# A nanobody along a strand of a CpXC domain

A tyrosine near the N-terminus marks the binding site on the target, a CpXC domain-containing protein from Eubacteriales. The nanobody's CDR3 loop pairs with the strand that carries it, while framework residues rest against it. The structures and binding effects described here are model predictions, and experiments might show something different.

Target sequence: MRVYCRCGNMLTNQLDPNDTEYYVYSDREWCEIQKNEYIHVLDIPYPRYNVWHCEKCGRITLFDDSYNLVKVYKPEE

Starting nanobody: EVQLVESGGGLVQPGGSLRLSCAASGFTLSSDYYIHWVRRAPGKGEELVARLDLGDGDTYYADSVKGRFTISADISKNTAYLQMNSLRVEDTAVYYCARSPHGILSVDGDYLGAHWGQGTLVTVSS

Co-folded model of the target and the binder:
């Protein structure tokens, strides 16, 4: 997926690896992962939300698990 | 059906001016939307040229067009505009108008509520 940020920067998750996508877990999600003594890397669940960071302006864009836009957060001045 | 129709492109000499129009139908230009102008030049990728927040009037301009281009809208005519002054050969491109509900514009089709026009060609040549 390729999108223009509100600041005009192009954001994409089509590079592997990339600096746009962040894997962010709630504490509840993290605790569920930590219940495993051992977990294979392929068994690590994806977080509930997809978090994208714009390195140009610092905005955070939040998508749900179907990649619908939930919210755009702007850094305070 | 949501549609955006660009017009006003053509051939112009360097230093000249053009005004592009983006006529909306199937929805009303309102505070719920952002209007974008994106251009695609031969042999180059796309560039976001300008964006207008119809809610508060906030604007974005690419550094390559700052001071020369102005994005605007006339709500009574349901039309957005791009005034292009002091045109240069490097401004030659197909110019697209697009709508988005959150100022985040997908270039991979109509994802994220995006809707795109068909484009209008601007050629700047002596």
């Amino acid at each position: 997926m390729r999108v223009y940020c509100r600041c005009g920067n192009m954001l994409t998750n089509q590079l592997d690896p990339n600096d746009t996508e962040y894997y962010v877990y709630s504490d509840r999600e993290w605790c569920e992962i930590q219940k495993n003594e051992y977990i294979h890397v392929l068994d690590i669940p994806y977080p509930r939300y997809n978090v994208w960071h714009c390195e140009k302006c610092g905005r955070i864009t939040l998508f749900d698990d179907s990649y619908n836009l939930v919210k755009v957060y702007k850094p305070e001045e | 059906e949501v549609q955006l129709v660009e017009s006003g492109g053509g051939l112009v000499q360097p230093g000249g001016s053009l005004r592009l129009s983006c006529a909306a139908s199937g929805f009303t230009l309102s505070s719920d939307y952002y209007i974008h102008w994106v251009r695609r030049a031969p042999g180059k990728g796309e560039e976001l040229v300008a964006r207008l927040d119809l809610g508060d009037g906030d604007t974005y301009y690419a550094d390559s067009v700052k001071g020369r281009f102005t994005i605007s809208a006339d709500i009574s005519k349901n039309t957005a505009y791009l005034q292009m002054n002091s045109l240069r050969v490097e401004d030659t491109a197909v110019y697209y108008c697009a709508r988005s509900p959150h100022g985040i514009l997908s270039v991979d089709g109509d994802y994220l509520g995006a809707h795109w026009g068909q484009g209008t060609l601007v050629t700047v040549s002596s």

Numbering is sequential along each chain rather than by an antibody scheme. Target residues are labelled as such, and all others belong to the nanobody. Initially, Leu105 and Val107 form backbone hydrogen bonds with target Tyr4 and Arg2, respectively.

## CDR3 from target Arg6 to Arg2

The first variant has tyrosine in place of His102 and proline in place of Gly103. His102 makes a backbone hydrogen bond with target Arg6 and touches target Leu69, while Gly103 grazes target Tyr4, Cys5 and Arg6. The pair is expected to hurt. No reliable bound arrangement emerges, so contacts cannot assign blame.

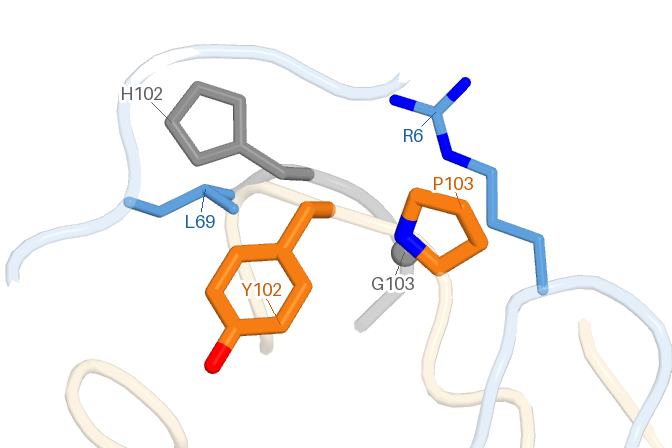
Tyr102 and Pro103 overlaid on the earlier pose near target Arg6 and Leu69, with old side chains gray, new ones orange and target residues blue. Throughout, dashed lines are the polar contacts of just the one model drawn; the description keeps to bonds found in a majority of the models.

Next come asparagine in place of Tyr34, serine in place of Gly103 and arginine in place of Asp108. Tyr34 and Gly103 skim target Arg6, and Asp108 forms a salt bridge with target Arg2. Predicted binding is about unchanged, so the start remains the running best. Arg108 has no lasting partner, but Ser103 meets target Arg6, which gains salt bridges from the nanobody's Asp53 and Asp56. Gains and losses may cancel.

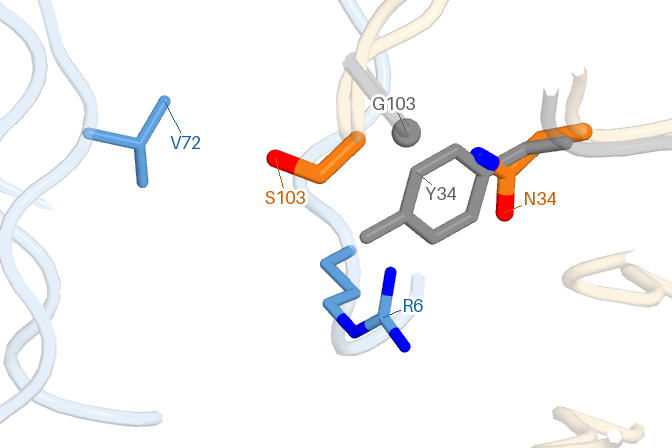
Ser103 and Asn34 with target Arg6 and Val72.

Tryptophan in place of Asp108 and lysine in place of Leu112 alter a partner of target Arg2 and a contact with target Val3 and Phe63. This variant is expected to be a weaker binder. Its placement is uncertain, though losing a salt bridge and bringing charge to a nonpolar patch are both plausible costs.

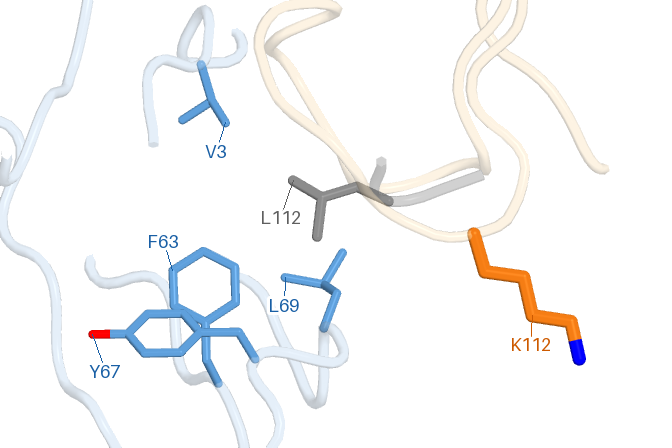
Lys112 overlaid on the earlier pose near target Val3, Phe63, Tyr67 and Leu69.

Valine goes in place of Leu105, which lies against target Tyr4, and glutamate in place of Asp108, beside target Arg2. The result is predicted to bind more weakly. It has no dependable pose. Both edits preserve chemical class, which suggests that length or branching matters in at least one position.

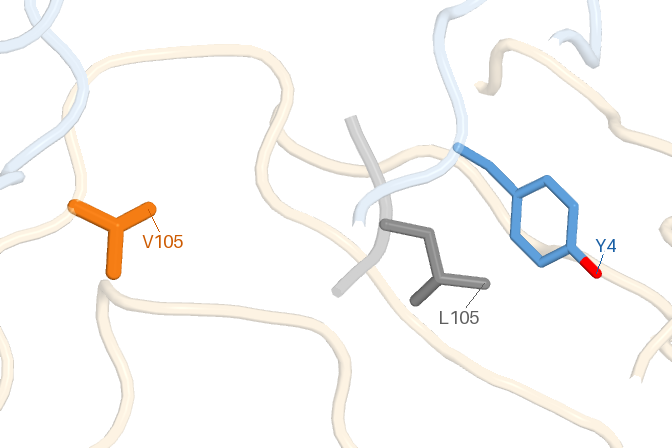
Val105 overlaid on the earlier pose beside target Tyr4.

Proline in place of Gly103 now accompanies leucine in place of Ile104. The glycine makes only glancing contact, while the isoleucine touches target Val3, Cys5 and Val72. This variant is predicted to bind far more tightly and becomes the running best. Pro103 rests on target Arg6, and Leu104 meets target Val3, Cys5 and Leu69. Asp58 gains a salt bridge to target Arg6 as His102 loses its hydrogen bond there. Proline may stiffen the loop, but its earlier showing alongside Tyr102 suggests that any benefit depends on its neighbours.

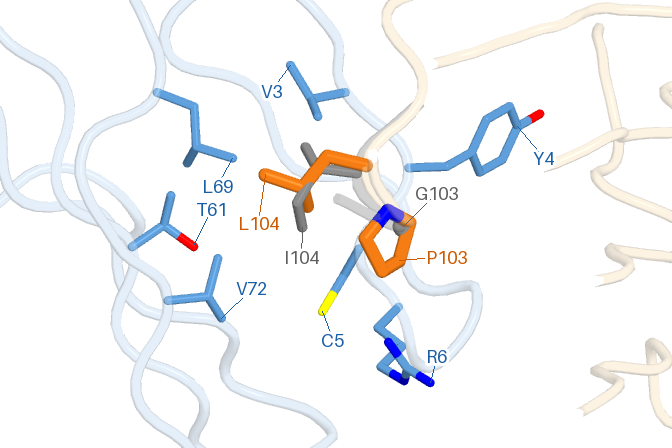
Pro103 and Leu104 among target Val3, Cys5, Arg6, Leu69 and Val72.

## The surface around target Phe63 and Tyr67

The next edits are phenylalanine in place of Ser106, serine in place of Gly109 and leucine in place of Tyr111. Ser106 hydrogen-bonds to the backbone of target Arg2, Gly109 has no regular partner, and Tyr111 brushes target Met1. Together they are expected to hurt greatly. The complex is too uncertain to show why.

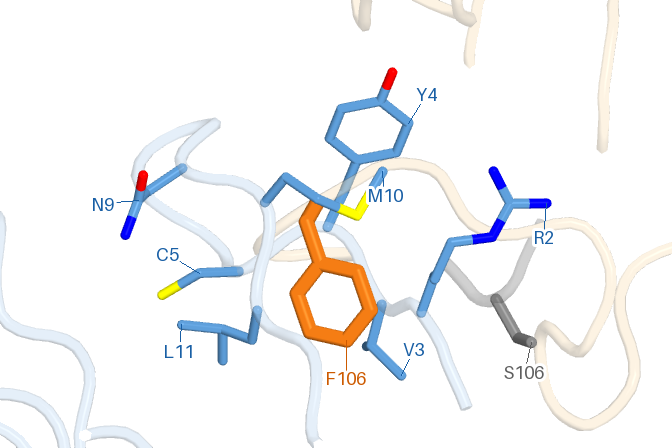
Phe106 overlaid on the earlier pose near target Arg2, Val3, Tyr4 and Met10.

Phenylalanine in place of Ser106 and leucine in place of Tyr111 appear again, this time with valine in place of Pro101, which has no sustained target contact. The combination is expected to be a stronger binder, and all three edits are carried forward. Phe106 covers target Met1, Val3 and Phe63, taking over the latter two from Leu112, and Leu111 reaches target Tyr67. Burying this nonpolar surface probably contributes. Val101 stays off the target but may let the loop reshape.

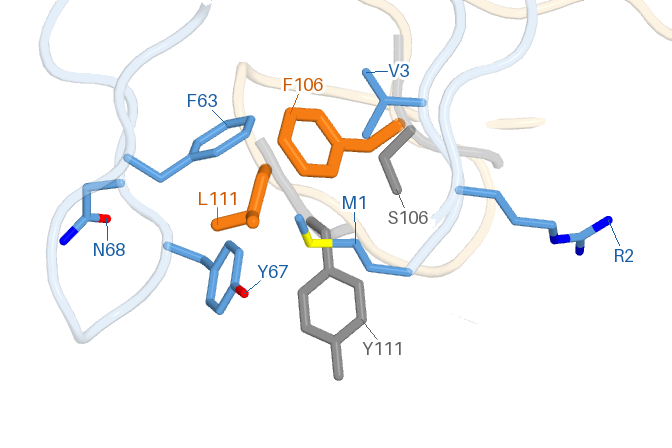
Phe106 and Leu111 with target Met1, Val3, Phe63 and Tyr67.

Another variant carries aspartate in place of Arg51, isoleucine in place of His102 and isoleucine in place of Phe106. The old residues touch target Arg6, Leu69 and the Phe63 patch, respectively. It is predicted to bind much more weakly. Asp51 trades a backbone hydrogen bond and a like-charge pairing for a salt bridge with target Arg6, and Ile102 keeps target Leu69. However, Ile106 misses target Phe63 and Leu104 leaves target Cys5, so lost packing may outweigh the better charge match.

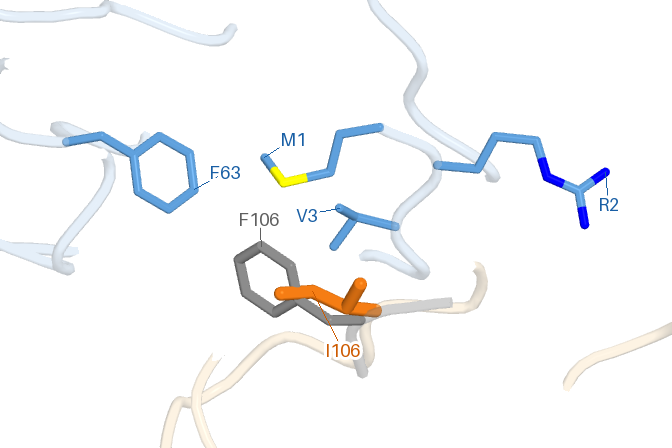
Ile106 with target Met1, Arg2, Val3 and Phe63.

## The strand at target Val3 and Tyr4

Isoleucine in place of Leu104, which contacts target Val3, Cys5 and Leu69, restores the starting residue. This lone edit is expected to hurt badly. Ile104 keeps target Val3 and Cys5 but exchanges target Leu69 for Arg6. Branching next to the backbone seems to fit less well, which points to leucine as a contributor to the earlier gain.

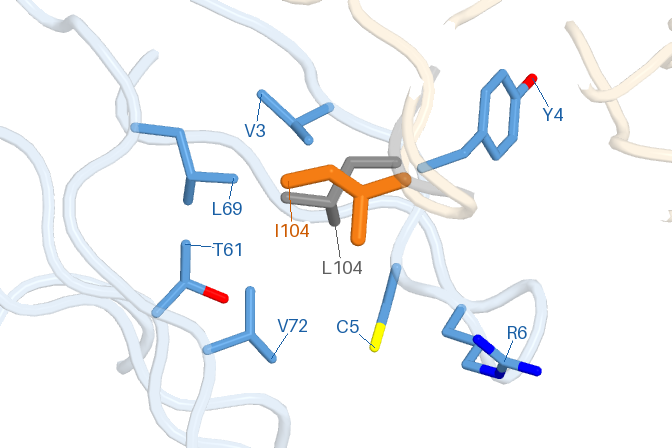
Ile104 among target Val3, Cys5, Arg6 and Leu69.

Phenylalanine in place of Leu105 enlarges the residue that meets target Tyr4 through both backbone pairing and packing. The variant is expected to be a far weaker binder. No trustworthy pose results, perhaps because the ring crowds a tyrosine already flanked by the nanobody's framework.

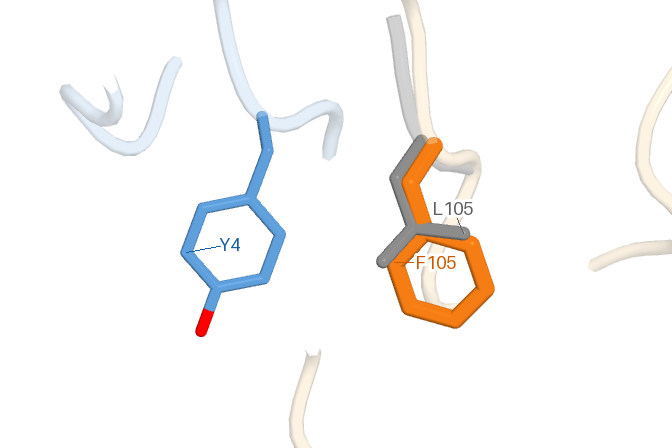
Phe105 beside target Tyr4.

Serine in place of Gly109, a residue with no steady hold on the target, now comes alone. It is expected to help and joins the running best. Ser109 finds no partner either, so contacts do not explain the gain, though serine may restrain the loop. This design differs from the earlier Phe106, Ser109 and Leu111 variant only by Val101, which implies that position 101 matters greatly in this setting.

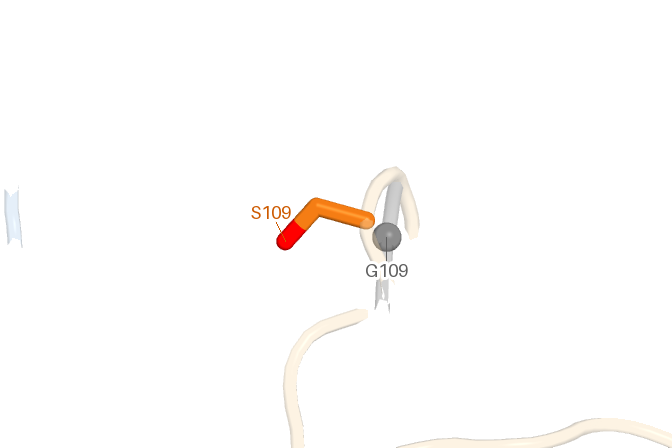
Ser109, with no target residue near enough to draw.

Isoleucine in place of Leu104 and serine in place of Phe106 change two side chains that share target Val3. Much weaker binding is predicted. Ile104 retains only that valine, and Ser106 merely skims target Arg2 and Val3. Added contacts elsewhere, including Val107 against target Met10, apparently cannot replace the lost nonpolar packing.

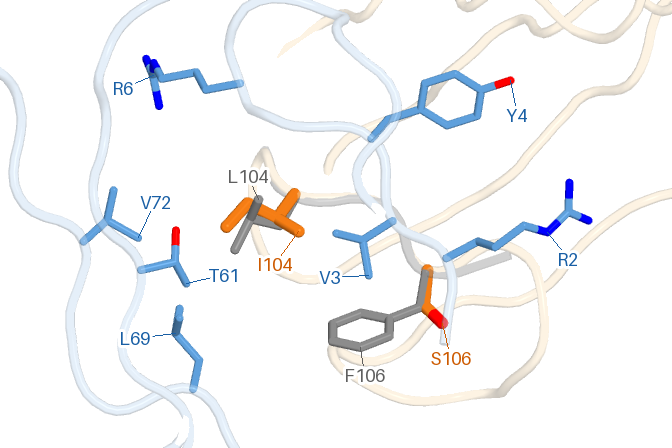
Ile104 and Ser106 with target Arg2, Val3, Tyr4 and Leu69.

Tyrosine in place of Leu105 comes with glycine in place of Leu112. These leucines lie against target Tyr4 and Leu69, respectively. The pair is expected to hurt severely, and its position on the target is unresolved. A ring at 105 echoes the phenylalanine variant, although removing the side chain at 112 could also contribute.

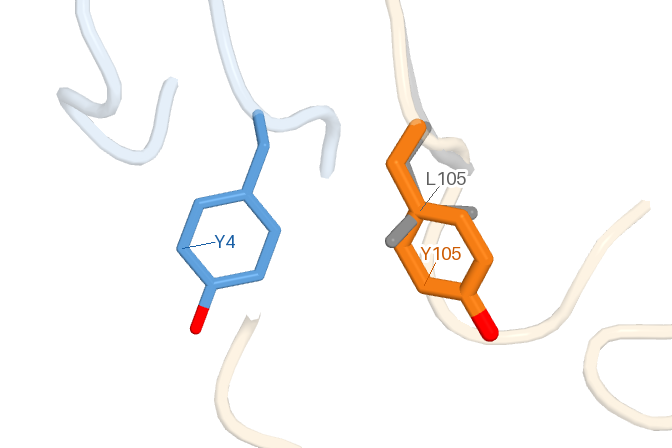
Tyr105 beside target Tyr4.

The following variant has tyrosine in place of Leu104, arginine in place of Val107 and alanine in place of Asp108. Leu104 sits among target Val3, Cys5 and Leu69, while the other two hold target Arg2. It is predicted to bind far more weakly. Without a well-defined complex, crowding at 104 and repulsion from target Arg2 remain conjectures.

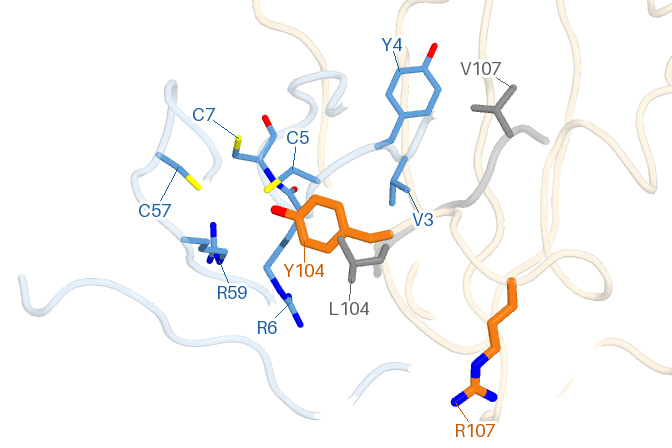
Tyr104 and Arg107 overlaid on the earlier pose near target Val3, Tyr4, Cys5 and Arg6.

## The nonpolar face from target Leu69 to Met1

Isoleucine in place of Leu104 and phenylalanine in place of Leu112 alter two neighbours of target Leu69. A much weaker binder is expected. Phe112 spreads over target Phe63, Asn68 and Leu69, but Ile104 makes only faint contacts. The ring does not appear to offset the cost already seen with isoleucine alone.

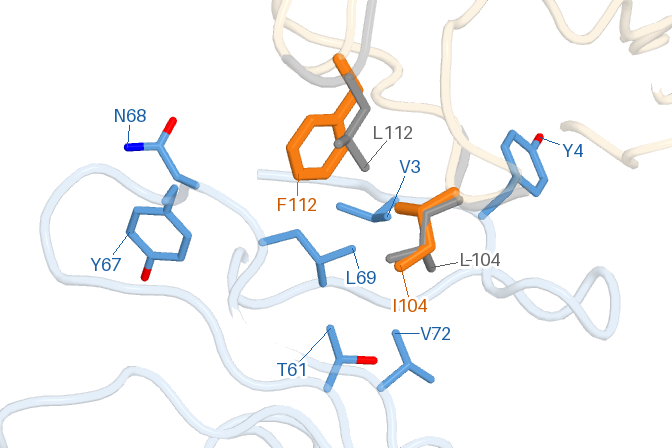
Ile104 and Phe112 with target Val3, Asn68, Leu69 and Val72.

Serine goes in place of Phe106, which covers target Met1, Val3 and Phe63, and tyrosine in place of Leu111, which touches target Tyr67. These edits are expected to hurt greatly. Tyr111 reaches target Phe63 and hydrogen-bonds to the backbone of target Tyr67 and Leu69, while Ser106 hardly engages. The new bonds seem a poor exchange for the lost packing.

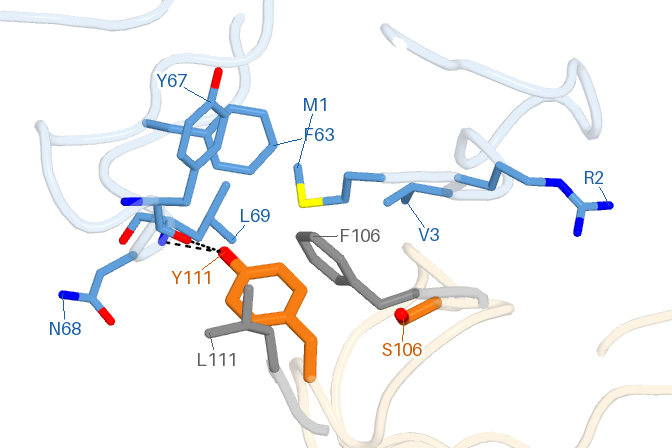
Ser106 and Tyr111 with target Val3, Phe63, Tyr67 and Leu69.

Serine in place of Phe106 then appears by itself, removing the ring from that same patch. The variant is predicted to bind more weakly. Ser106 only grazes target Arg2 and Val3, and Leu111 shifts from target Tyr67 to Met1. This supports a packing role for Phe106, and the milder loss suggests that Ile104 and Tyr111 each add a cost when paired with Ser106.

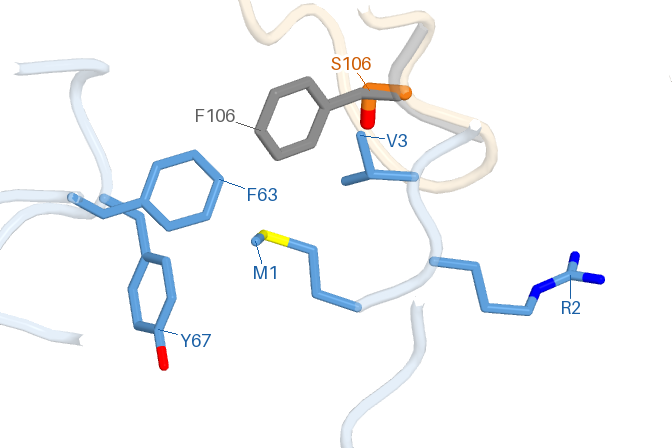
Ser106 with target Met1, Arg2, Val3, Phe63 and Tyr67.

## The contacts at target Arg2

Tryptophan in place of His102, glutamine in place of Val107 and tyrosine in place of Asp108 change a contact with target Leu69 and two partners of target Arg2. The variant is expected to be a far weaker binder. Its binding geometry is unclear, so either bulk at 102 or the edits beside the arginine could be responsible.

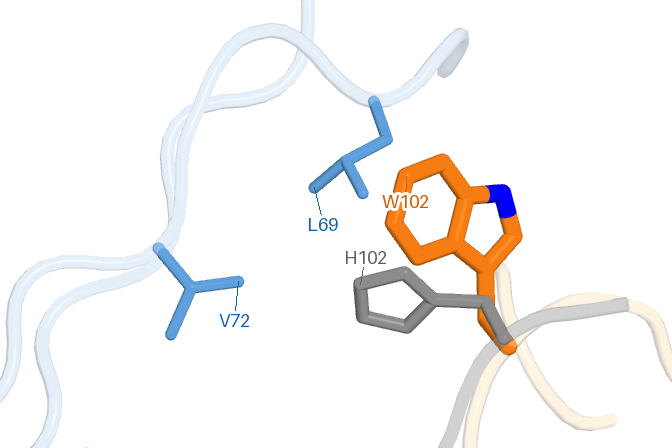
Trp102 overlaid on the earlier pose near target Leu69 and Val72.

Methionine in place of Leu104 joins tyrosine in place of Val107 and glutamine in place of Asp108. Leu104 touches target Val3, Cys5 and Leu69, Val107 spans target Arg2 and Tyr4, and Asp108 pairs with that arginine. Binding is predicted to weaken sharply. Met104 trades target Leu69 for Thr61, Tyr107 touches target Arg2 without the backbone bond, and Gln108 disengages. The strand pairing probably frays at this end.

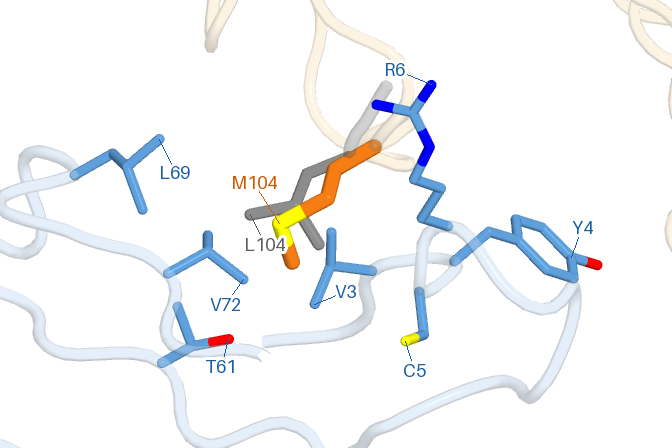
Met104 among target Val3, Cys5, Thr61 and Leu69.

## The whole interface

The best design overall carries Val101, Pro103, Leu104, Phe106, Ser109 and Leu111. It has a confidently modelled interface and is predicted to bind far more tightly than the start.

Final nanobody: EVQLVESGGGLVQPGGSLRLSCAASGFTLSSDYYIHWVRRAPGKGEELVARLDLGDGDTYYADSVKGRFTISADISKNTAYLQMNSLRVEDTAVYYCARSVHPLLFVDSDLLGAHWGQGTLVTVSS

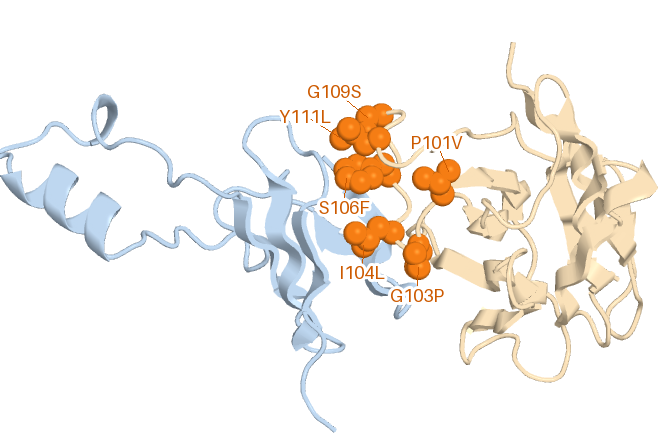
The final complex, with the target pale blue, the nanobody pale orange and side chains that differ from the start as orange spheres.

The predictions favor a CDR3 that pairs backbone to backbone with target Tyr4 and Arg2 through Leu105 and Val107, with acidic Asp108 and Glu46 beside the arginine. Val38 and Leu48 flank target Tyr4, while Arg51 and Pro103 meet target Arg6.

On the nonpolar face, they favor leucine at 104, reaching target Val3, Cys5 and Leu69, and phenylalanine at 106, covering target Met1, Val3 and Phe63. Single edits support both choices, whereas the evidence for Pro103 and Leu111 comes from combinations. Val101 and Ser109 are favored together despite lacking steady contacts, possibly through loop shape.

The predictions disfavor isoleucine at 104, an aromatic ring at 105 and serine at 106. No variant that replaces Val107, Asp108 or Leu112 improves predicted binding, though none isolates those edits. New salt bridges or hydrogen bonds are not expected to repay lost packing at 104 and 106.